The binder covered a mixed surface on an NMT1/THI5-like protein from Planctomycetia. A proline-rich loop ran into the start of a helix, offering nonpolar rings and exposed backbone groups. Around it lay arginines, a glutamate, a tryptophan and a shallow, largely nonpolar patch. The binder was a miniprotein of 93 residues.

Target sequence: MNRTLSPITAARSKTVSLVICIALLLSGCSSSSDSSADGSTSDATGLQQVTLQLNWFPEAEHGGYYAADVHGYFADEGLEVTLLPGGPNVPVVQSVAAGRAAFAVTNADRVLFGHQAGAEVVALFAPIQNTPRCIMVHRESGISKLADLRDVTLAIGTGPAFFQYMQKHLPLTGVETIAYPGSIGPFLANKRFAQQAYIFSEPYVAKQQGADPVALMVSEIGYNPYASVLVASRKTLDTQSDLAQRIVRASARGWQKYLDDPAETNALIDSINPDMDAGALAFGAEQIRPLCDREDPSAPLGQMTAARWQTLIDQMVEIELVDADKVSAARVFDDRFITPTAPQE

Starting binder sequence: MDSEELFEAFFEYVLESLERFVEERGGEEDNKEIARRFVEETLGLEVDEEDLRLVSGDPRDLYDDVFIVLNKVLDRRFPDDEEIEEFVERVLD

The predicted pose of the binder on its target:
């Protein structure tokens, strides 16, 4: 037995190797040939089976991926895509590295942490250009800019990268942190209470409960990772580049459709996530639309640049979450698959 | 069991064990505390502060953060494949 690596070094190397071997063996292009039963999967050999692992429960944040499924854009590319819901209990980056999913969705800072920790994934497509991450405060607190956040109790997770960046760059005078309580109840009860949020989520719930929230976007201080980023392993991209091209093309059509006309897709999301009613999804779609705008309006949806990735790397080095010699812009993304959405006549 | 099957079994074991660990605790702790305690209490491996450095602590990413810690601990603790396989075999027994 030829073994040269530790189990996690081997699991990182062997997980990546196992991912690629399993992905090649598990590709939907071979599974339909094993049955001859009427109505069987063997007779439906026209579609390649692909798994896309999402990083959270079904919400507007993933709307473009669900729209690609609802409107048949994956099928137009010869794909039958299984969209797996995420959650805190799904190790998204590790799962791609381990071969449990060919593609996944994560945020750009998580891509960098994966490279630092030996679970390397490559970003292919970044539909959400601007982070939805914010700090939610009450309007009557008088706080309207993130740089002015002061004299509040802040409910926040211990040590998230965006908060470490805030701590490095903001005075946070009189800000006392507590663990996030899992609800907005304390926020509703105290006008000097603030909490971490996503612009498409907690502010809606707070408004429905009669509050007047203000979202202080973390991007105001320059911390602005891409979100809802489609990722795969380098080996998958090198050995299945046609598949990667097809899933990116379909996803881009799905995201454009969601931004233009989310209603049918939102009905699907509502049907599979009872915590996401039509109002919450409509609010989410409206909040997400401007977050997908590119700095260059002529650029294709989902565009990435080395400059944006390098800025994020520099920020993670500054707050000591990654080492400059272990993470590079050249390794973390691959923009070959991003194409203009309009076909030539 | 060959190395590929062993590591796949270990991955599944970690996922199942972590699920039980989190359920029993009621979800009160942050990602660093969960990662430290799971690796120490369930896997019997000592966690250093440097192993926790990469845990950014976003609650949405709990399991990825735990795997980051586990990866760093195993890489630090076991310098070669044989020692890691022996550890994994012991855990799976």
């Amino acid at each position: 037995m030829n073994r040269t690596l530790s189990p996690i070094t081997a699991a990182r190397s062997k997980t990546v190797s196992l991912v690629i071997c399993i992905a090649l063996l598990l590709s939907g292009c071979s599974s339909s040939s094993d049955s001859s039963a009427d109505g069987s999967t063997s007779d439906a050999t026209g579609l390649q089976q692909v798994t896309l692992q999402l990083n959270w429960f079904p919400e507007a944040e993933h709307g473009g991926y669900y729209a690609a499924d609802v409107h048949g854009y994956f099928a137009d590319e010869g794909l039958e895509v299984t969209l797996l819901p995420g959650g805190p209990n799904v190790p998204v980056v590790q799962s791609v590295a381990a071969g449990r999913a060919a593609f996944a969705v994560t945020n750009a800072d998580r891509v960098l942490f994966g490279h630092q920790a030996g679970a390397e994934v490559v970003a292919l497509f970044a539909p959400i250009q601007n982070t939805p991450r914010c700090i939610m405060v009450h309007r009557e607190s008088g706080i309207s800019k993130l740089a002015d956040l002061r004299d509040v109790t802040l409910a926040i997770g211990t040590g998230p990268a965006f908060f470490q960046y805030m701590q490095k760059h903001l005075p946070l005078t009189g800000v006392e942190t507590i663990a996030y309580p899992g609800s907005i109840g304390p926020f509703l009860a105290n006008k000097r209470f603030a909490q971490q949020a996503y612009i498409f989520s907690e502010p809606y719930v707070a408004k429905q409960q009669g509050a007047d929230p203000v979202a202080l976007m973390v991007s105001e201080i320059g911390y602005n990772p891409y979100a809802s980023v489609l990722v795969a392993s380098r080996k998958t991209l090198d050995t299945q580049s046609d598949l990667a091209q097809r899933i990116v093309r379909a996803s881009a059509r799905g995201w454009q459709k969601y931004l233009d006309d989310p209603a049918e897709t939102n009905a699907l999301i509502d049907s599979i996530n009872p915590d996401m009613d039509a109002g919450a999804l409509a609010f989410g779609a409206e909040q997400i639309r401007p977050l997908c705008d590119r700095e260059d309006p002529s650029a294709p949806l989902g565009q990435m640049t080395a400059a944006r990735w390098q800025t994020l790397i520099d920020q993670m080095v500054e707050i000591e979450l990654v080492d400059a010699d272990k993470v590079s812009a050249a390794r973390v993304f691959d923009d070959r698959f991003i194409t203009p959405t309009a076909p030539q006549e | 069991m060959d190395s590929e099957e062993l590591f796949e079994a270990f991955f599944e074991y970690v996922l199942e064990s972590l699920e039980r660990f989190v359920e029993e605790r009621g979800g009160e702790e942050d990602n660093k505390e969960i990662a430290r305690r799971f690796v120490e209490e369930t896997l019997g491996l000592e966690v250093d502060e440097e192993d926790l450095r990469l845990v950014s602590g976003d609650p949405r990413d709990l399991y990825d953060d735990v795997f980051i810690v586990l990866n760093k601990v195993l890489d630090r603790r076991f310098p070669d494949d044989e020692e890691i396989e022996e550890f994994v075999e012991r855990v799976l027994d």

In the starting model, the binder's fourth helix lay against the target's Pro88 to Gln94 stretch and reached Arg110 and Ala117. Its first helix met the target's Pro91 and Arg100, and the loop before its fourth helix approached the target's Arg133. All structures and effects described here were computed from predicted interfaces, and none was measured. Each mutant was made from the best design so far and compared with it.

## Mutant 1: Y63F

Y63F left the modelled interaction essentially unchanged. In the binder's fourth helix, Tyr63 rested against the target's Pro88, Asn89 and Pro91 and formed a backbone hydrogen bond with Pro88. Phenylalanine did the same, suggesting that the hydroxyl added little. The binder shifted and its Asp58 lost a hydrogen bond to the target's Tyr198, at no evident cost. The starting design was retained.

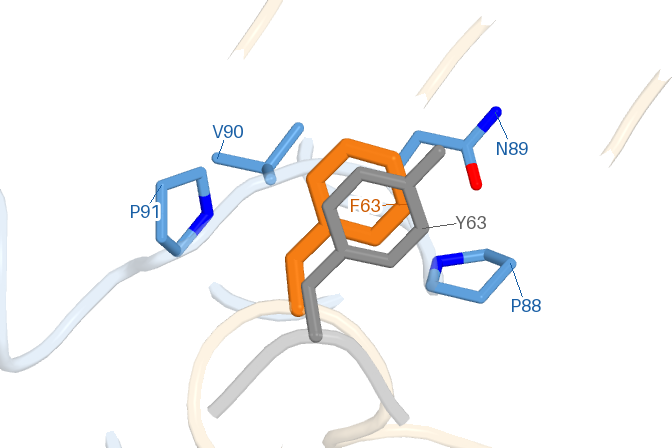
Y63F beside the target's Pro88, Asn89 and Pro91, with the old side chain in gray, the new one in orange and target residues in blue. These views use one predicted model apiece and draw its polar contacts as dashes; the discussion ignores those that don't recur across predictions.

## Mutant 2: I68V

With I68V, the modelled interaction was about as strong as before. Ile68, also in the fourth helix, lay against the target's Ala117, and valine still reached it despite being a carbon smaller. This nonpolar contact apparently accepted either branched side chain. The mutation was not kept.

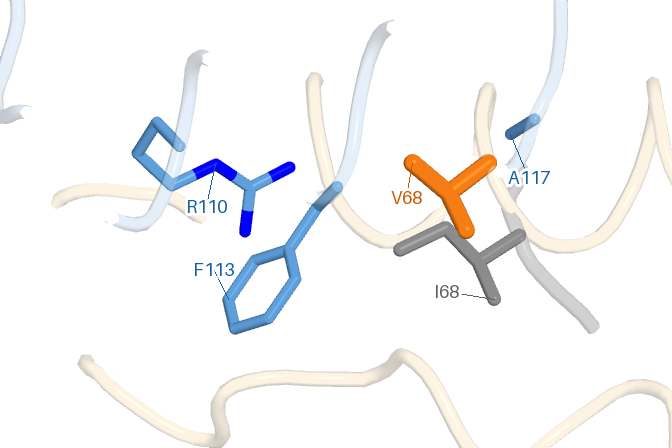
I68V near the target's Arg110, Phe113 and Ala117.

## Mutant 3: F11Y, D30G, R53M

Together, F11Y, D30G and R53M made no appreciable difference to the modelled interaction. In the first helix, Tyr11 preserved the contacts of Phe11 with the target's Gln94 and Arg100 and added Ala23. Replacing the loop residue Asp30 with glycine removed a hydrogen bond to the target's Thr158. In the third helix, Met53 lay against the target's Glu320, whose backbone Arg53 had hydrogen-bonded. Gains and losses may have cancelled, or each may have been small. None of the three was carried forward.

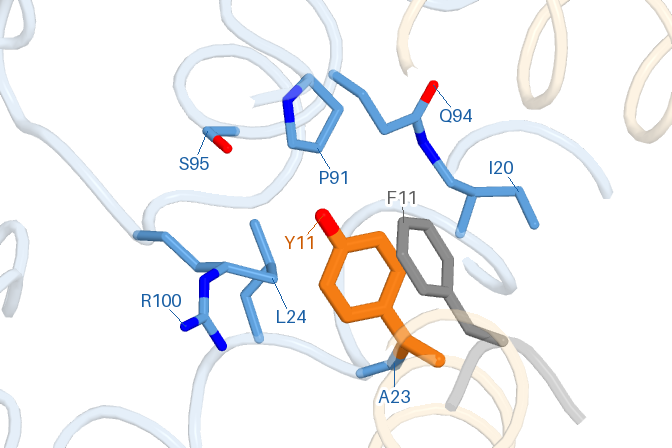
F11Y among the target's Ala23, Pro91, Gln94 and Arg100.

## Mutant 4: V88T

The modelled interaction held steady with V88T. Position 88 lay in the binder's fifth helix, where neither valine nor the similarly shaped but polar threonine made lasting contact with the target. The hydrogen bond from the binder's Asp58 to the target's Tyr198 again disappeared without a clear penalty. Valine stayed.

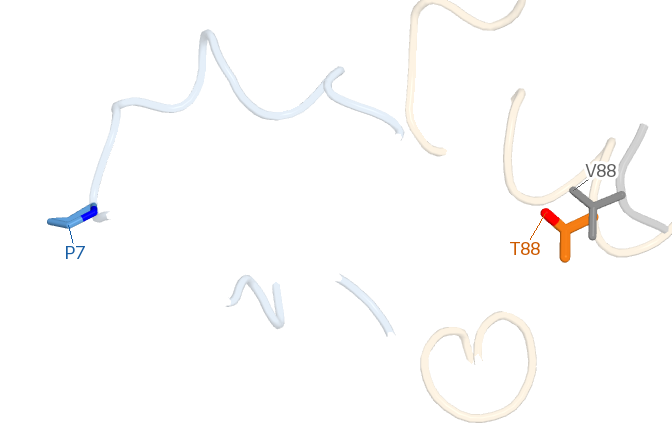
V88T shown with the target's Pro7.

## Mutant 5: E8G, E19D, E23R

The combination of E8G, E19D and E23R strengthened the modelled interaction. None of these first-helix glutamates had been in steady contact with the target. Gly8 and Arg23 were not either, and Asp19 only grazed the target's Asn89, so direct contacts did not explain the gain.

The binder did settle differently, bringing its Phe11 against the target's Pro91. That ring packing may have helped, as may the reduced negative charge of the helix, but no single mutation could be credited. All three were kept in the new best design so far.

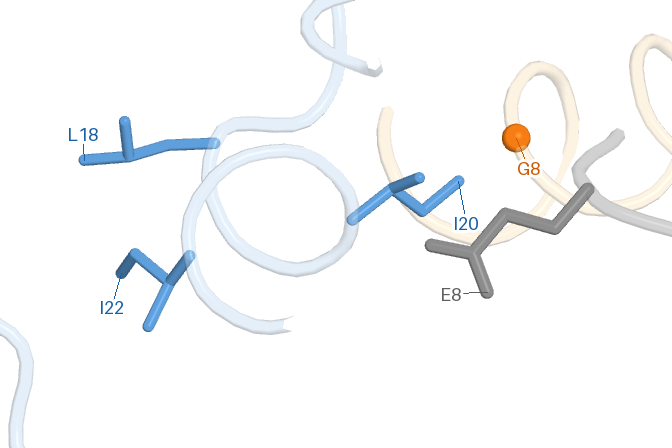
E8G shown with the target's Leu18, Ile20 and Ile22.

## Mutant 6: R60H, L62V, D80N

The modelled interaction became weaker with R60H, L62V and D80N. In the fourth helix, Arg60 had lain against the target's Trp56 and Tyr198 and formed a salt bridge with Glu61. Histidine, shorter and mostly uncharged, kept the aromatic contacts but lost the bridge. Val62 stayed against the target's Pro88, as Leu62 had, and gained a backbone hydrogen bond to it, while the binder's Tyr63 stopped packing there. Asn80, in a loop, merely brushed the target's Arg12.

The lost salt bridge was a plausible cause, although this mutant could not separate the mutations. All were discarded.

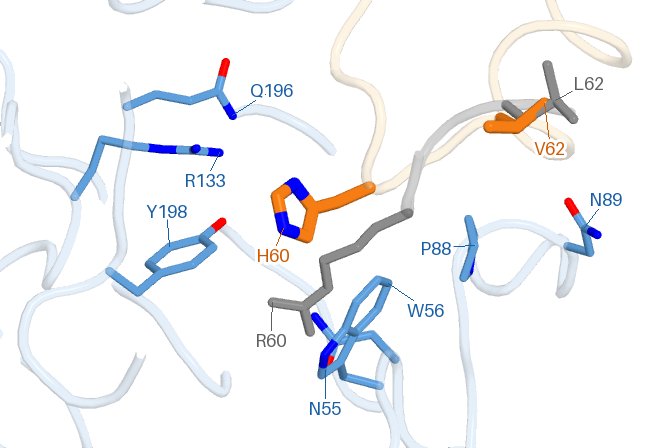
R60H and L62V near the target's Trp56, Pro88 and Tyr198.

## Mutant 7: E12I, Y63K, D65H

E12I, Y63K and D65H made the modelled interaction far weaker. No reliable binding arrangement emerged, so only the old contacts could guide interpretation. The binder's Glu12 and Asp65 had formed salt bridges with the target's Arg100 and Arg110, respectively, and Tyr63 had covered the proline-rich loop. The mutations removed both negative charges and replaced the ring with a flexible, positive side chain near an arginine-rich surface. Any or all of these changes could have been responsible, and none was kept.

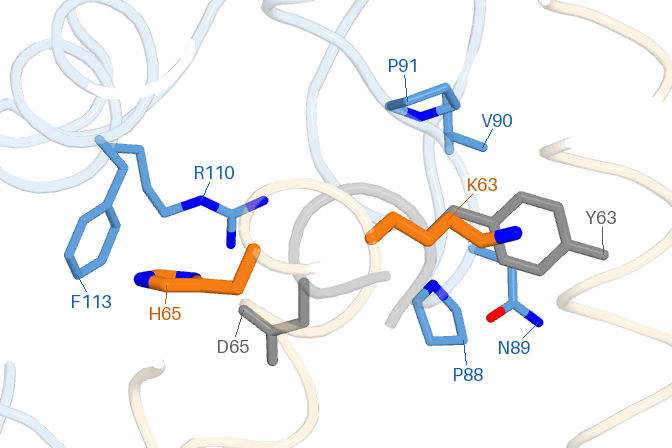
Y63K and D65H shown with the target's Pro88, Pro91 and Arg110.

## Mutant 8: L74A

L74A had no clear effect on the modelled interaction. Leu74, in the fourth helix, had no persistent target partner in the best design so far. After a shift, both Ala74 and the binder's Ile84 touched the target's Pro7. These contacts near the target's N-terminus apparently contributed little, and leucine was retained.

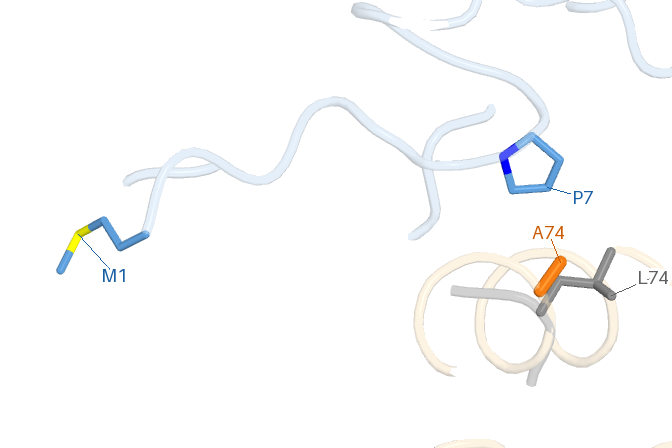
L74A near the target's Met1 and Pro7.

## Mutant 9: D58E

D58E produced a stronger modelled interaction. From the loop before the fourth helix, Asp58 had formed a salt bridge with the target's Arg133. Glutamate kept that bridge and added a hydrogen bond to the target's Gln196. Its extra methylene probably let the carboxylate reach both partners, enough to outweigh the loss of contact between the binder's Arg60 and the target's Tyr198. This mutant became the best design so far.

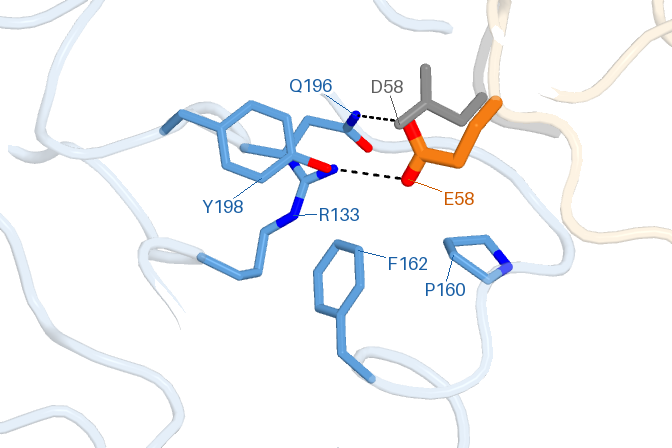
D58E beside the target's Arg133, Gln196 and Tyr198.

## Mutant 10: N71G

N71G weakened the modelled interaction. From the fourth helix, the binder's Asn71 had hydrogen-bonded to the target's Gln94 and to the backbone of Ala117, linking separate parts of the surface. Glycine made neither bond and only skimmed Ala117. The binder's Phe11 and Tyr63 also stopped packing against the target's Pro91 and Pro88, respectively, and a new contact between its Phe7 and the target's Ile22 did not compensate. The amide seemed to help hold the helix in place, and Asn71 was retained.

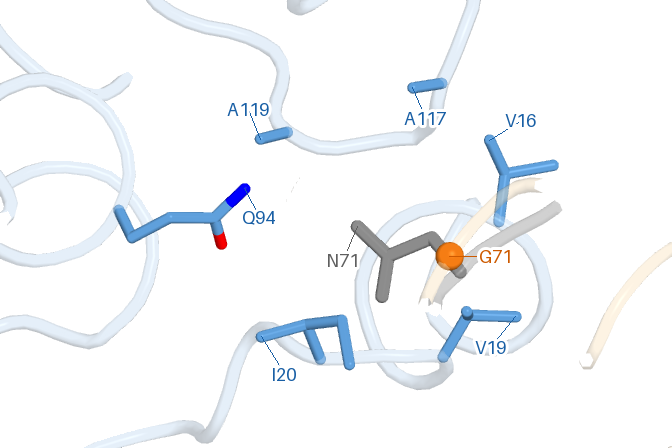
N71G near the target's Gln94, Ala117 and Ala119.

## Mutant 11: R53N, E58D, K72D

A weaker modelled interaction followed R53N, E58D and K72D. Asn53 lost the hydrogen bond that arginine had made to the backbone of the target's Glu320. Asp58 still paired with the target's Arg133 but no longer bonded to Gln196. In the fourth helix, Asp72 gave up the faint contacts of lysine with the target's Gln116 and Ala117.

Contacts gained elsewhere, including a hydrogen bond from the binder's Asp30 to the target's Thr158, did not make up the difference. Reversing D58E probably contributed, given its effect alone, but the shares of the other mutations were unknown. None was kept.

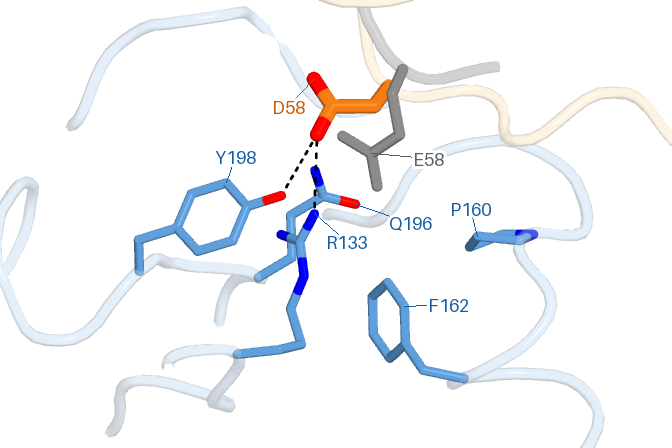
E58D beside the target's Arg133, Gln196 and Tyr198.

## Mutant 12: Y63F

Repeated in the best design so far, Y63F again left the modelled interaction much as it was. Phenylalanine retained the backbone hydrogen bond to the target's Pro88 and the packing against Pro88, Asn89 and Pro91. The hydroxyl thus appeared dispensable in both backgrounds, though removing it brought no advantage. Tyrosine stayed.

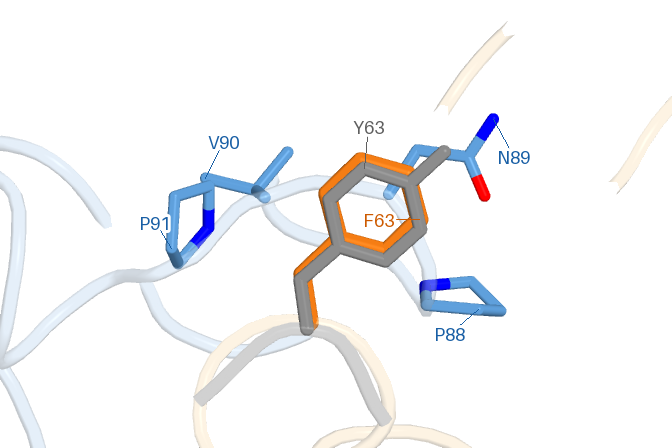
Y63F against the target's Pro88, Asn89 and Pro91.

## Mutant 13: L15N

The modelled interaction was neither stronger nor weaker to any clear degree with L15N. Leu15, in the first helix, touched the target's Pro91, and asparagine maintained that contact. Tolerance of a polar residue suggested that this position depended little on burying nonpolar surface. The mutation was not adopted.

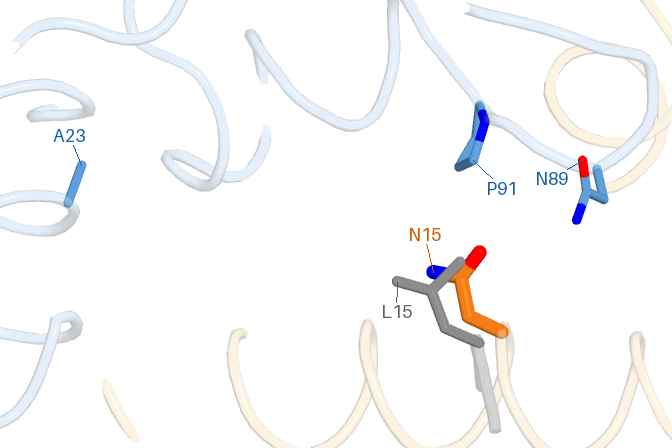
L15N near the target's Ala23, Asn89 and Pro91.

## Mutant 14: N71S

With N71S, the modelled interaction grew weaker. Serine lost the hydrogen bonds to the target's Gln94 and Ala117 backbone, and came only into light contact with Leu18, Val19 and Ala117. The binder's Phe11 again left the target's Pro91. Since both glycine and serine fell short, the position probably needed the reach and bonding pattern of the amide, which a small hydroxyl could not supply. Asparagine remained.

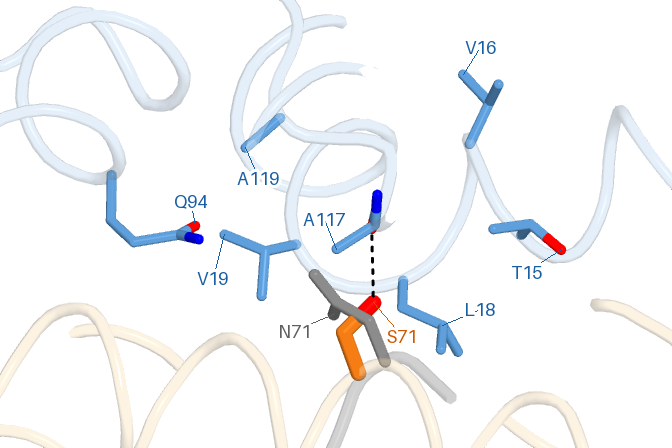
N71S near the target's Leu18, Val19, Gln94 and Ala117.

## Mutant 15: R60L

R60L weakened the modelled interaction sharply. Leucine still lay against the target's Trp56 but could not form a salt bridge with Glu61. In the shifted complex, the binder's Glu58 gained contact with the target's Pro160, while its Phe11 lost Pro91.

Both histidine and leucine had now kept the tryptophan contact and lost the bridge in weaker mutants, and here the mutation stood alone. Filling the space was apparently insufficient without a positive charge for the target's glutamate. Arg60 was retained.

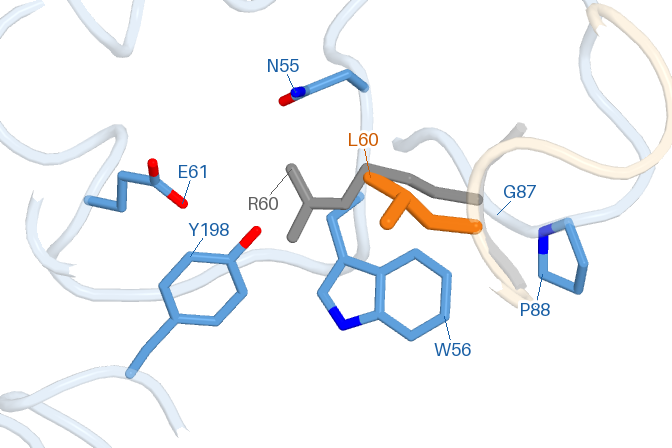
R60L beside the target's Trp56, Glu61 and Tyr198.

## Mutant 16: E28G, E29L, D64E

E28G, E29L and D64E left the modelled interaction at about the same strength. Loop positions 28 and 29 had no steady target contact before or after. In the fourth helix, Asp64 accepted hydrogen bonds from the backbone of the target's Val92, Val93 and Gln94, a typical arrangement for a carboxylate at the start of a helix. Glutamate preserved these bonds, while its packing moved from Val92 to Arg110.

New contacts elsewhere, including a backbone hydrogen bond between the binder's Ser56 and the target's Gly159, brought no net gain. These mutations were not carried forward.

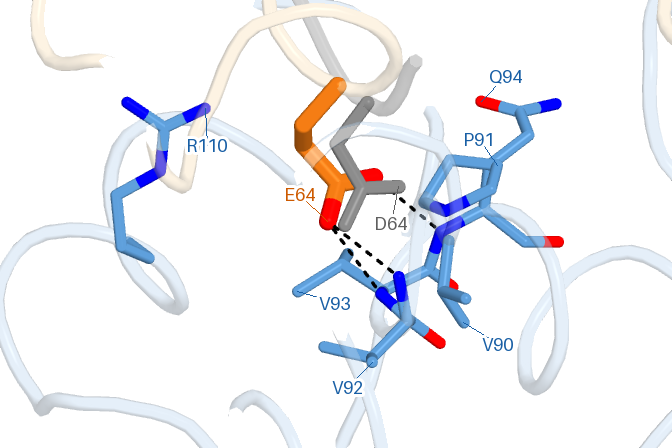
D64E beside the target's Val92, Val93, Gln94 and Arg110.

## The resulting design

The best design overall was mutant 9, carrying E8G, E19D, E23R and D58E. Its modelled interaction was stronger than that of the starting design, and its interface was predicted with confidence.

Final binder sequence: MDSEELFGAFFEYVLESLDRFVRERGGEEDNKEIARRFVEETLGLEVDEEDLRLVSGEPRDLYDDVFIVLNKVLDRRFPDDEEIEEFVERVLD

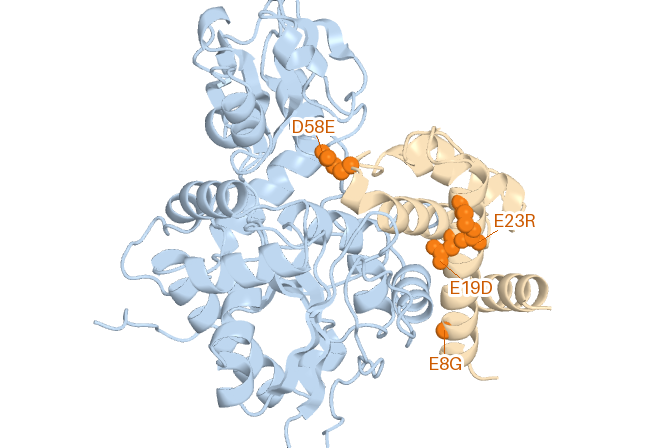
The final complex, with the target in pale blue, the binder in pale orange and the side chains that differ from the start as orange spheres.

## What the target wanted

The predictions favored an interface carried by the binder's fourth helix and the loop before it. The clearest preferences were a long, positive Arg60 against the target's Glu61 and Trp56, the amide of Asn71 between the target's Gln94 and Ala117, and a Glu58 long enough to engage the target's Arg133 and Gln196.

The models also supported an aromatic ring at binder position 63, either tyrosine or phenylalanine, over the target's prolines, and a carboxylate at 64, either aspartate or glutamate, facing the start of the target's helix. The binder's Glu12 paired with the target's Arg100, and its Asp61 and Asp65 with Arg110, although these acids were never tested individually. Contact between the binder's Phe11 and the target's Pro91 appeared with one gain and vanished in several weaker mutants, but was not shown to be a cause. Binder positions 15, 68, 74 and 88 tolerated the substitutions tried.

The predictions argued against losing the charge at 60, shrinking the residue at 71, shortening the acid at 58, and removing the acids at 12 and 65 together with the ring at 63. Extra peripheral contacts did little for predicted binding, whereas polar groups of the right charge and reach mattered repeatedly.